Designing a minibinder against a Staphylococcus GNAT family acetyltransferase

The target is a GNAT family acetyltransferase from Staphylococcus, or possibly one domain of it.

Target sequence: MEIKVCRDAAVLARLNEAVHSLHAKAYPDIFKPFNYLDSLDFFQKLLEREEQYFYAVYQGDEAVGYIWFQIISLMETPFRYGMKSLYIHQLSIESNHRQQGHGHALMAFAEHFAEQHGCETVELDYWDKNLSAAFFYEKEGYENLRQYARKKL

Starting binder sequence: RELDTPLARIYIEGDYLYVMTKDGKYYQRLSIKGDLILDLKFNRRLRDYLEESFGVSIDDIEKVLKQ

Structure prediction before any mutation:
């Protein structure tokens, strides 16, 4: 198992299907069904930004998952201390490669990356109905900070 | 290119967009290389920070970028 930087939008878009489809199944009124060409366009644009990091985990020559994160440096304001954190936007493992330690390996990689860049924390969010994510991040040592709620009218 | 909001001033200088309190004591800098709006749409942490600390929305930032 090897983790390498990924600058290939087509690979990212292919791997995005797993996590996107999970969200679309759980929240069909929020997420459209997965569309490869839309995902490809999204990653092509996002890869142009220097602060965005994409790493893929490989099994042999095949990319089987990826992590997308960003280093966030927030300046002090009257209401908040400044802080530097690594923020994980997405973690996706292909359906047929789950439960083989790839998620943990990508998380460990991101946490080490954060330490090397002087980050004080690693932060993320996940959707409430994603119970596997909730169990995974709790097991990885994450504590919840904030809830986001909706009332349909 | 700039916009005044109730609590902050937003302006572009060089390759950066700045969000600054009216008294000039606090600011946040955001790179405008690539698609900043797309970044903000997926960066809840940064959006929340800008809204709660500066009263600035993603719509405010988009207005400045389109000027």
């Amino acid at each position: 198992m090897e983790i390498k930087v990924c600058r290939d939008a087509a690979v990212l878009a292919r791997l995005n299907e797993a996590v996107h489809s999970l969200h679309a199944k759980a929240y069909p009124d929020i997420f459209k069904p997965f569309n490869y060409l839309d995902s490809l366009d999204f990653f092509q644009k996002l890869l142009e930004r220097e602060e965005q990091y994409f790493y893929a985990v490989y099994q042999g020559d095949e990319a089987v998952g990826y992590i997308w994160f960003q280093i966030i440096s927030l300046m002090e304001t009257p209401f908040r201390y400044g802080m530097k954190s690594l923020y994980i936007h997405q973690l996706s493992i292909e359906s047929n490669h789950r439960q083989q330690g790839h998620g943990h390996a990508l998380m460990a990689f991101a946490e080490h990356f954060a330490e090397q860049h002087g980050c004080e924390t690693v932060e993320l969010d996940y959707w409430d109905k994603n119970l596997s994510a909730a169990f995974f991040y709790e097991k990885e040592g994450y504590e919840n900070l904030r809830q986001y709620a909706r009332k349909k009218l | 290119r700039e916009l005044d909001t109730p609590l902050a001033r937003i302006y572009i200088e060089g390759d950066y967009l700045y969000v600054m309190t009216k008294d000039g004591k606090y600011y946040q800098r955001l790179s405008i290389k690539g698609d900043l709006i797309l970044d903000l749409k997926f960066n809840r942490r940064l959006r929340d920070y800008l809204e709660e600390s500066f009263g600035v929305s993603i719509d405010d930032i988009e207005k400045v970028l389109k000027q």

All structures and binding outcomes here come from computation rather than experiment.

The starting binder is the first working design, and its Y27, in strand 4, only grazes target M75. What's the likely effect of Y to A at position 27?

Result: A predicted loss in binding, so the mutation is dropped. The variant cannot be placed reliably on the target. So faint a contact does not explain the loss; the ring may support the binder's own fold.

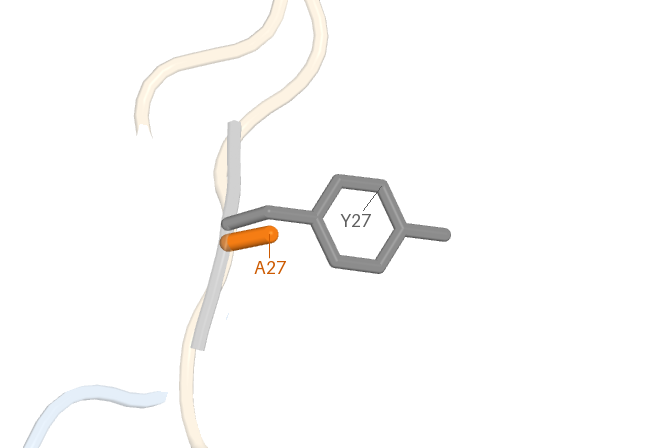
Y to A at position 27, with the old side chain gray and the new one orange; target residues, blue in close-ups, are too distant to appear. Each close-up shows one of several predicted models, with close polar atoms joined by dashes; some don't hold up in repeat predictions, and the text doesn't count them.

Binder I32, in a loop, brushes target R49. Is I to A at position 32 likely to gain or lose affinity?

Result: Neither; predicted affinity holds, and the working design stays as it is. A32 makes no consistent target contact, suggesting that the larger side chain adds little.

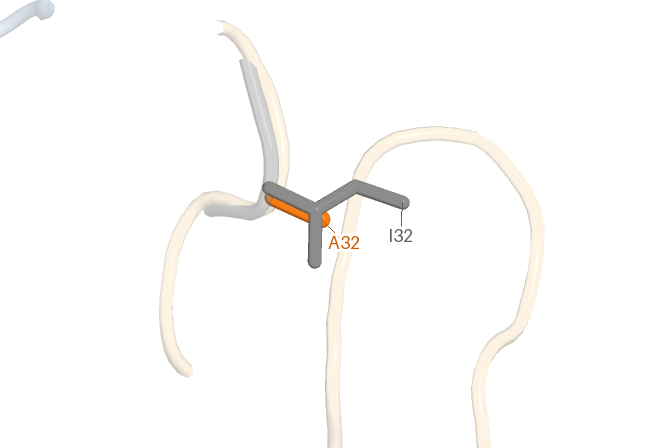
I to A at position 32, with no target residue near enough to draw.

Binder Y26, in strand 4, lies against target loop residues E76, T77 and P78. Is Y to L at position 26 likely to hurt the interaction?

Result: No, the modelled interaction is about as strong, and Y26 stays. Leucine rests on target M75 and T77. New packing by binder Y27 and R45 may offset polar contacts lost by binder Q28, E52 and S53.

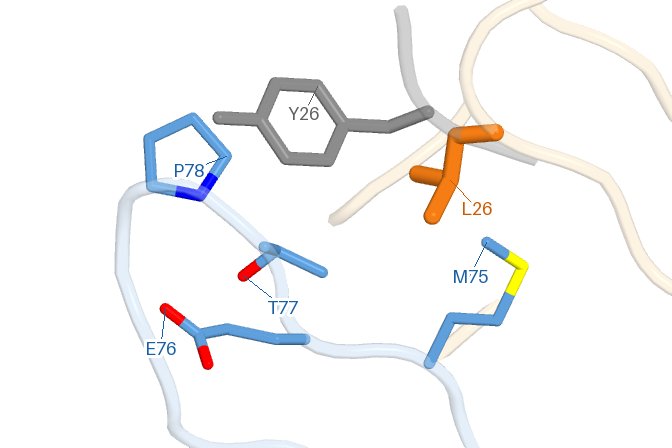
Y to L at position 26, with target M75, E76, T77 and P78.

Binder D48, in helix 2, forms a salt bridge with target R146. Does D to F at position 48 impair binding?

Result: Yes, predicted binding is impaired, and D48 stays. No dependable bound arrangement emerges. Phenylalanine cannot supply the negative charge that probably suits this arginine-bearing surface.

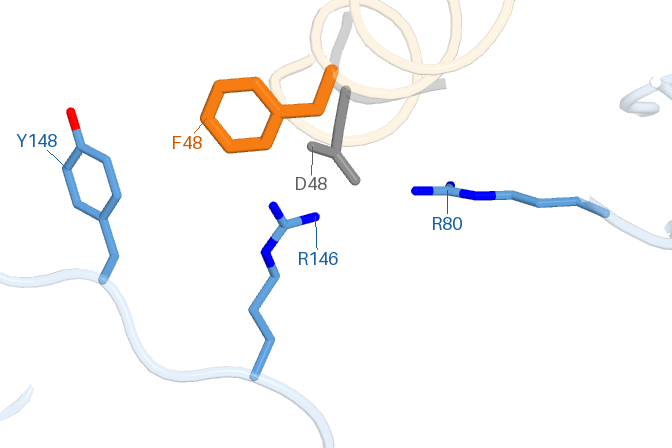
D to F at position 48, with target R80, R146 and Y148.

Binder loop residue K33 makes a salt bridge with target E50 and hydrogen-bonds through its backbone to target R49. What's the likely effect of K to D at position 33?

Result: Binding is expected to weaken, so K33 stays. The variant's placement is uncertain, but reversing the charge plausibly turns attraction to target E50 into repulsion.

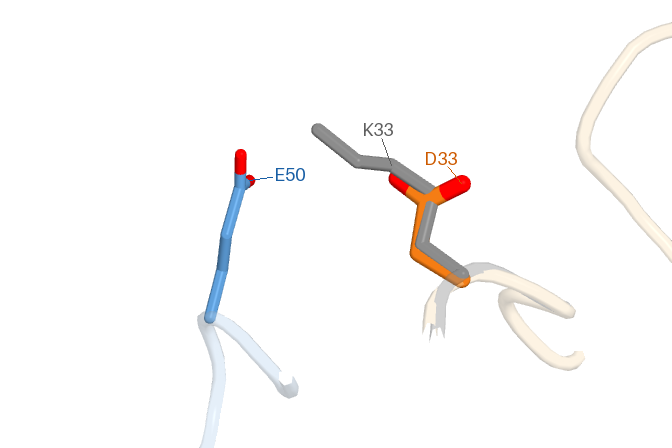
K to D at position 33, overlaid on the working design's pose, with target E50.

Binder L36, in helix 1, rests against target R49. Is L to E at position 36 likely to gain or lose affinity?

Result: It is predicted to lose affinity and is set aside. The model finds no convincing fit. Although glutamate could pair with arginine, nonpolar contact with the arginine's long side chain may matter more here.

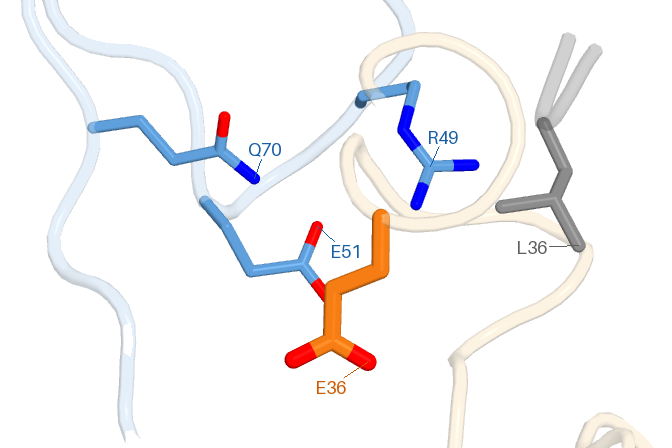
L to E at position 36, overlaid on the working design's pose, with target R49, E51 and Q70.

Binder L36 therefore still leans on target R49. Would L to S at position 36 hurt the interaction?

Result: Yes, it is predicted to hurt, and leucine stays. Again the complex is poorly defined. With both a charged and a small polar replacement faring worse, the position seems to need hydrophobic bulk.

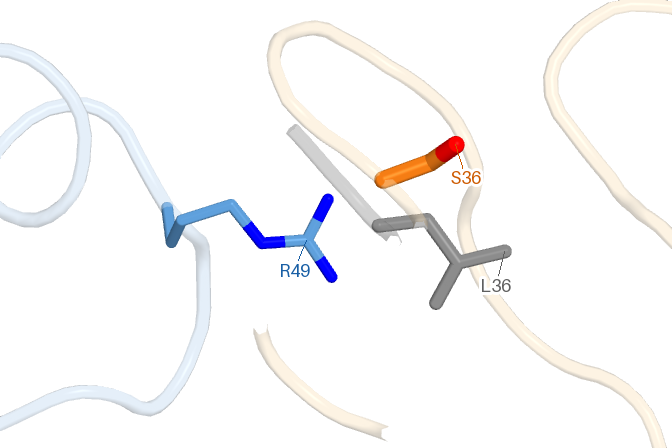
L to S at position 36, with target R49.

Binder Y49, in helix 2, sits against target L74 and T77 and hydrogen-bonds to the backbone of target M75. Does Y to S at position 49 impair binding?

Result: Yes, computed binding weakens, and Y49 stays. There is no trustworthy pose to inspect, but serine is probably too short to replace either the ring's packing or its hydroxyl's bond.

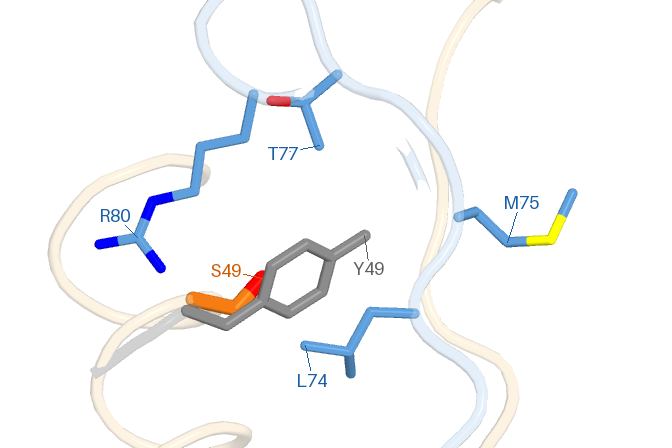
Y to S at position 49, overlaid on the working design's pose, with target L74, M75, T77 and R80.

Binder L38, in helix 1, contacts target F42. What's the likely effect of L to V at position 38?

Result: No real change in predicted binding, so L38 stays. Valine reaches the same target ring, and a smaller hydrophobic side chain appears sufficient.

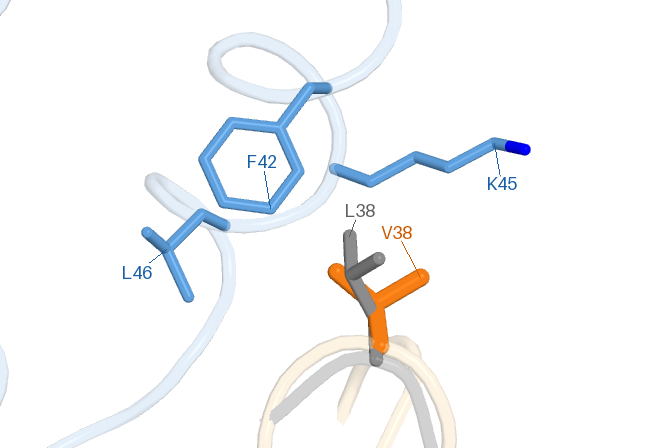
L to V at position 38, with target F42, K45 and L46.

Binder D39, in helix 1, lies against target R49, forms a salt bridge with it, and hydrogen-bonds to target Q52 and Q70. Is D to A at position 39 likely to gain or lose affinity?

Result: Neither; affinity is expected to hold, and D39 stays. Alanine keeps only the packing against target R49. Binder L38 gains contact with target K45, while binder K33 loses its salt bridge. Aspartate's polar bonds may barely repay the cost of shedding its surrounding water.

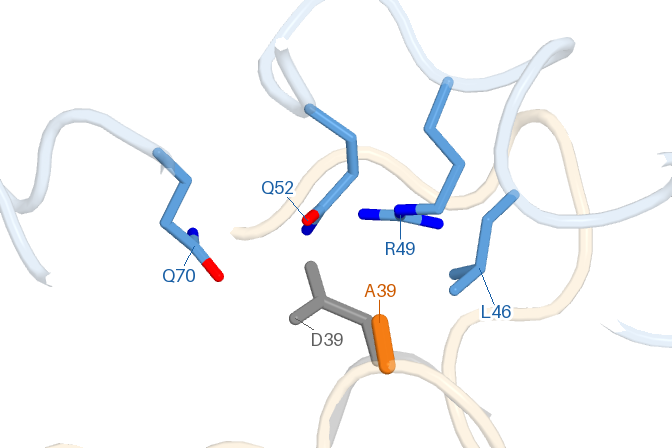
D to A at position 39, with target L46, R49, Q52 and Q70.

Binder loop residue D35 makes only glancing contact with target K45 and R49. Is D to N at position 35 likely to hurt the interaction?

Result: No, the predicted interaction is much the same, and D35 stays. Asparagine skims the same residues, so the charge here seems unimportant.

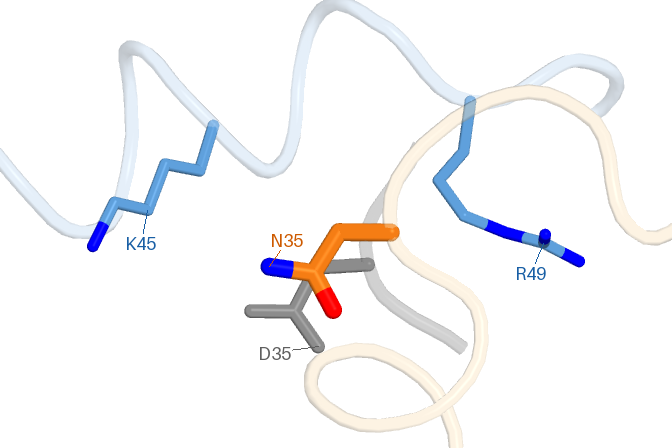
D to N at position 35, with target K45 and R49.

Binder S53, in helix 2, touches and hydrogen-bonds to target T77. Does S to D at position 53 impair binding?

Result: No, it improves predicted binding, and D53 enters the working design. Aspartate keeps both interactions with target T77, adds packing against target F79 and R80, and forms a salt bridge with that arginine. Adding a complementary charge while preserving the hydrogen bond probably explains the gain.

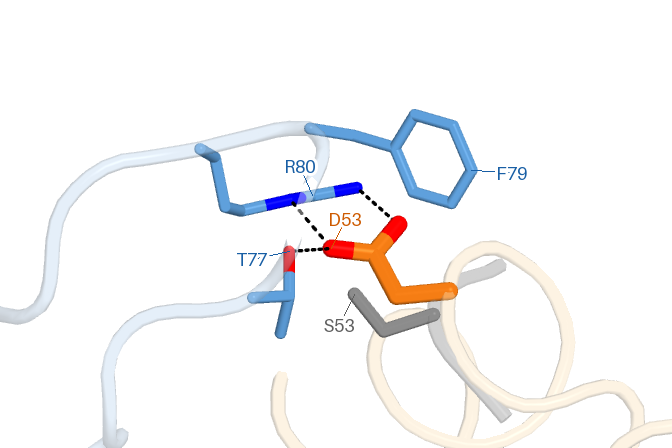
S to D at position 53, with target T77, F79 and R80.

In this new working design, binder Y26 still covers target E76, T77 and P78. What's the likely effect of Y to S at position 26?

Result: Computed binding hardly changes, and Y26 stays. Serine hydrogen-bonds to the backbone of target E76, and binder Y27 settles against target M75. These may compensate for the missing ring and for binder Q28 losing contacts with target L74 and M75.

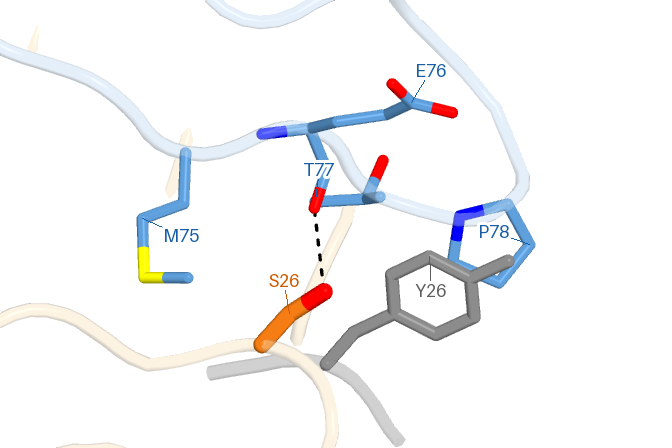
Y to S at position 26, with target M75, E76, T77 and P78.

Binder R44, in helix 2, sits close to another positive residue, target R146. Is R to W at position 44 likely to gain or lose affinity?

Result: It is predicted to gain affinity, and W44 joins D53 in the working design. Tryptophan lies against target Y87 and R146 and hydrogen-bonds to target Y87 and D125. Binder D48 gains a salt bridge with target R80, though binder N43 loses contact with target H89. The benefit likely comes from replacing charge repulsion with a broad ring that can both pack and donate a hydrogen bond.

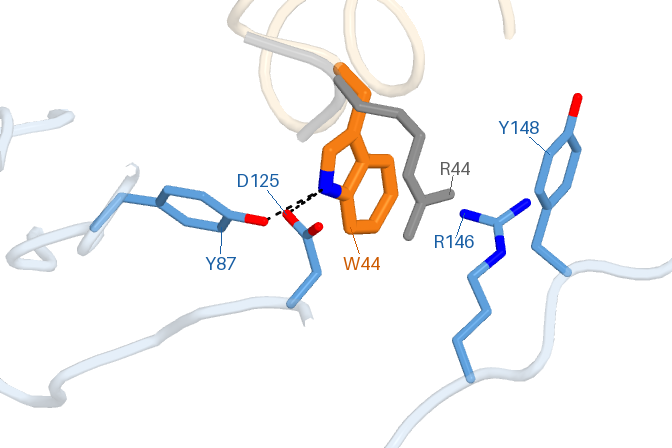
R to W at position 44, with target Y87, D125, R146 and Y148.

Binder Y49 still contacts target L74 and T77 and bonds to the backbone of target M75. Would Y to Q at position 49 hurt the interaction?

Result: Yes, the predicted loss is large, and Y49 stays. Glutamine touches target L74 and T77 but misses the backbone bond. Despite some new packing elsewhere, hydrogen bonds disappear between binder Q28 and target S73, and from binder S31 and K33 to target R49. Tyrosine may help seat the whole binder.

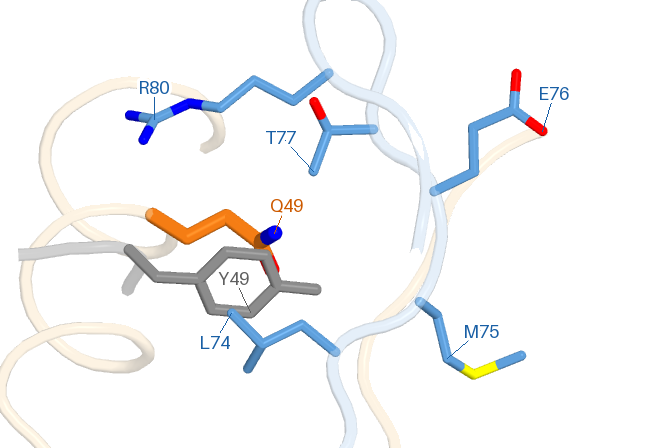
Y to Q at position 49, with target L74, M75, E76, T77 and R80.

Binder loop residue G34 lies just within reach of target E48 and R49. Does G to D at position 34 impair binding?

Result: Yes, modelled binding is weaker, and G34 stays. Aspartate contacts target R49 and bonds to the backbone of target E50. However, binder S31 and K33 lose their backbone bonds to target R49, and K33 loses its salt bridge. Glycine may permit a loop shape that those contacts require.

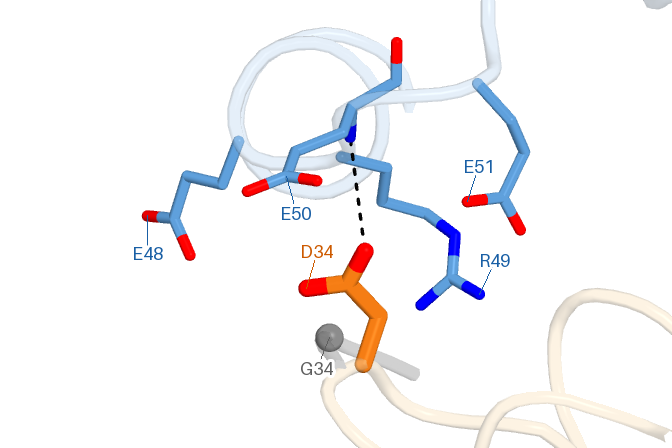
G to D at position 34, with target E48, R49, E50 and E51.

Binder D39 still packs and pairs with target R49 and hydrogen-bonds to target Q52 and Q70. What's the likely effect of D to E at position 39?

Result: A large gain in predicted binding, and E39 is carried forward with W44 and D53. Glutamate keeps the interactions with target R49 and Q70 but loses the bond to Q52, and binder D53 no longer packs against target R80. These contacts do not explain the gain. Since alanine does about as well as aspartate, perhaps only the longer acid reaches its partners with favorable geometry.

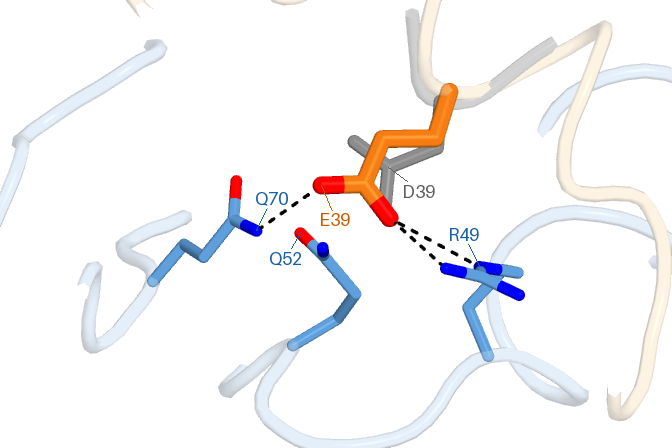
D to E at position 39, with target R49, Q52 and Q70.

Binder F42, in helix 1, nestles among the target's own F42, L46, W68 and H89. Is F to M at position 42 likely to gain or lose affinity?

Result: It is expected to lose affinity, so phenylalanine stays. Methionine retains only target W68 and H89, and binder W44 loses its packing against target Y87. A flexible chain probably fills this largely aromatic patch less well than a flat ring.

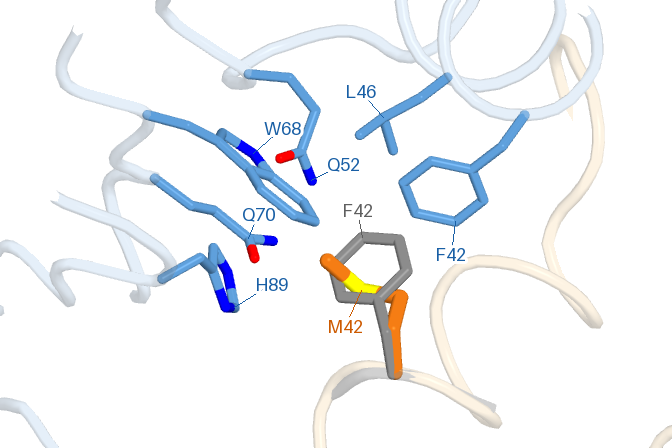
F to M at binder position 42, with target F42, L46, W68 and H89 among the residues drawn.

Binder Y26 remains against target E76, T77 and P78. Is Y to R at position 26 likely to hurt the interaction?

Result: Yes, it is predicted to hurt, and Y26 stays. Arginine touches target T77 and P78 but forms no salt bridge with E76. Because leucine and serine are tolerated in earlier working designs, the long, unpaired cation is a likelier cause than the missing ring.

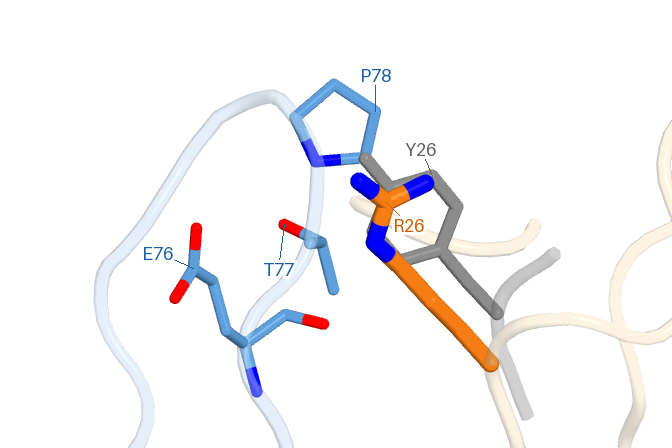
Y to R at position 26, with target E76, T77 and P78.

The best design overall carries D to E at position 39, R to W at position 44 and S to D at position 53. It is predicted to bind far better than the starting binder, and its interface is modelled with confidence.

Final binder sequence: RELDTPLARIYIEGDYLYVMTKDGKYYQRLSIKGDLILELKFNWRLRDYLEEDFGVSIDDIEKVLKQ

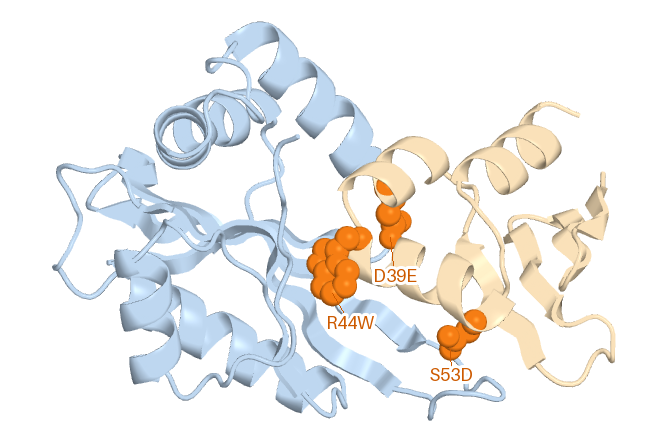
The final complex, with the target pale blue, the binder pale orange, and the mutated side chains E39, W44 and D53 as orange spheres.

Against this target, the predictions favor a binder with well-placed aromatic side chains. Binder F42 fills the patch around target F42, L46, W68 and H89, while binder W44 lies against target Y87 and R146. Binder Y49 offers both a ring for target L74 and T77 and a hydrogen bond to the backbone of target M75.

They also favor acids that reach the target's arginines: glutamate at binder position 39 for R49, aspartate at 48 for R80 and R146, and aspartate at 53 for R80. Nearness to an arginine is not enough, since binder position 36 does better with leucine and position 34 with glycine. The favored pose keeps the backbones of binder S31 and K33 bonded to target R49, binder K33 paired with target E50, and binder Q28 bonded to the target backbone at S73 and M75.

Binder positions 32, 35 and 38 tolerate the modest mutations tried, and position 26 accepts leucine or serine. The predictions argue against arginine at binder position 26 or 44, acids at 33, 34 or 36, serine at 36, phenylalanine at 48, and removal of the rings at 42 and 49. They also favor keeping binder Y27, even though it scarcely meets the target.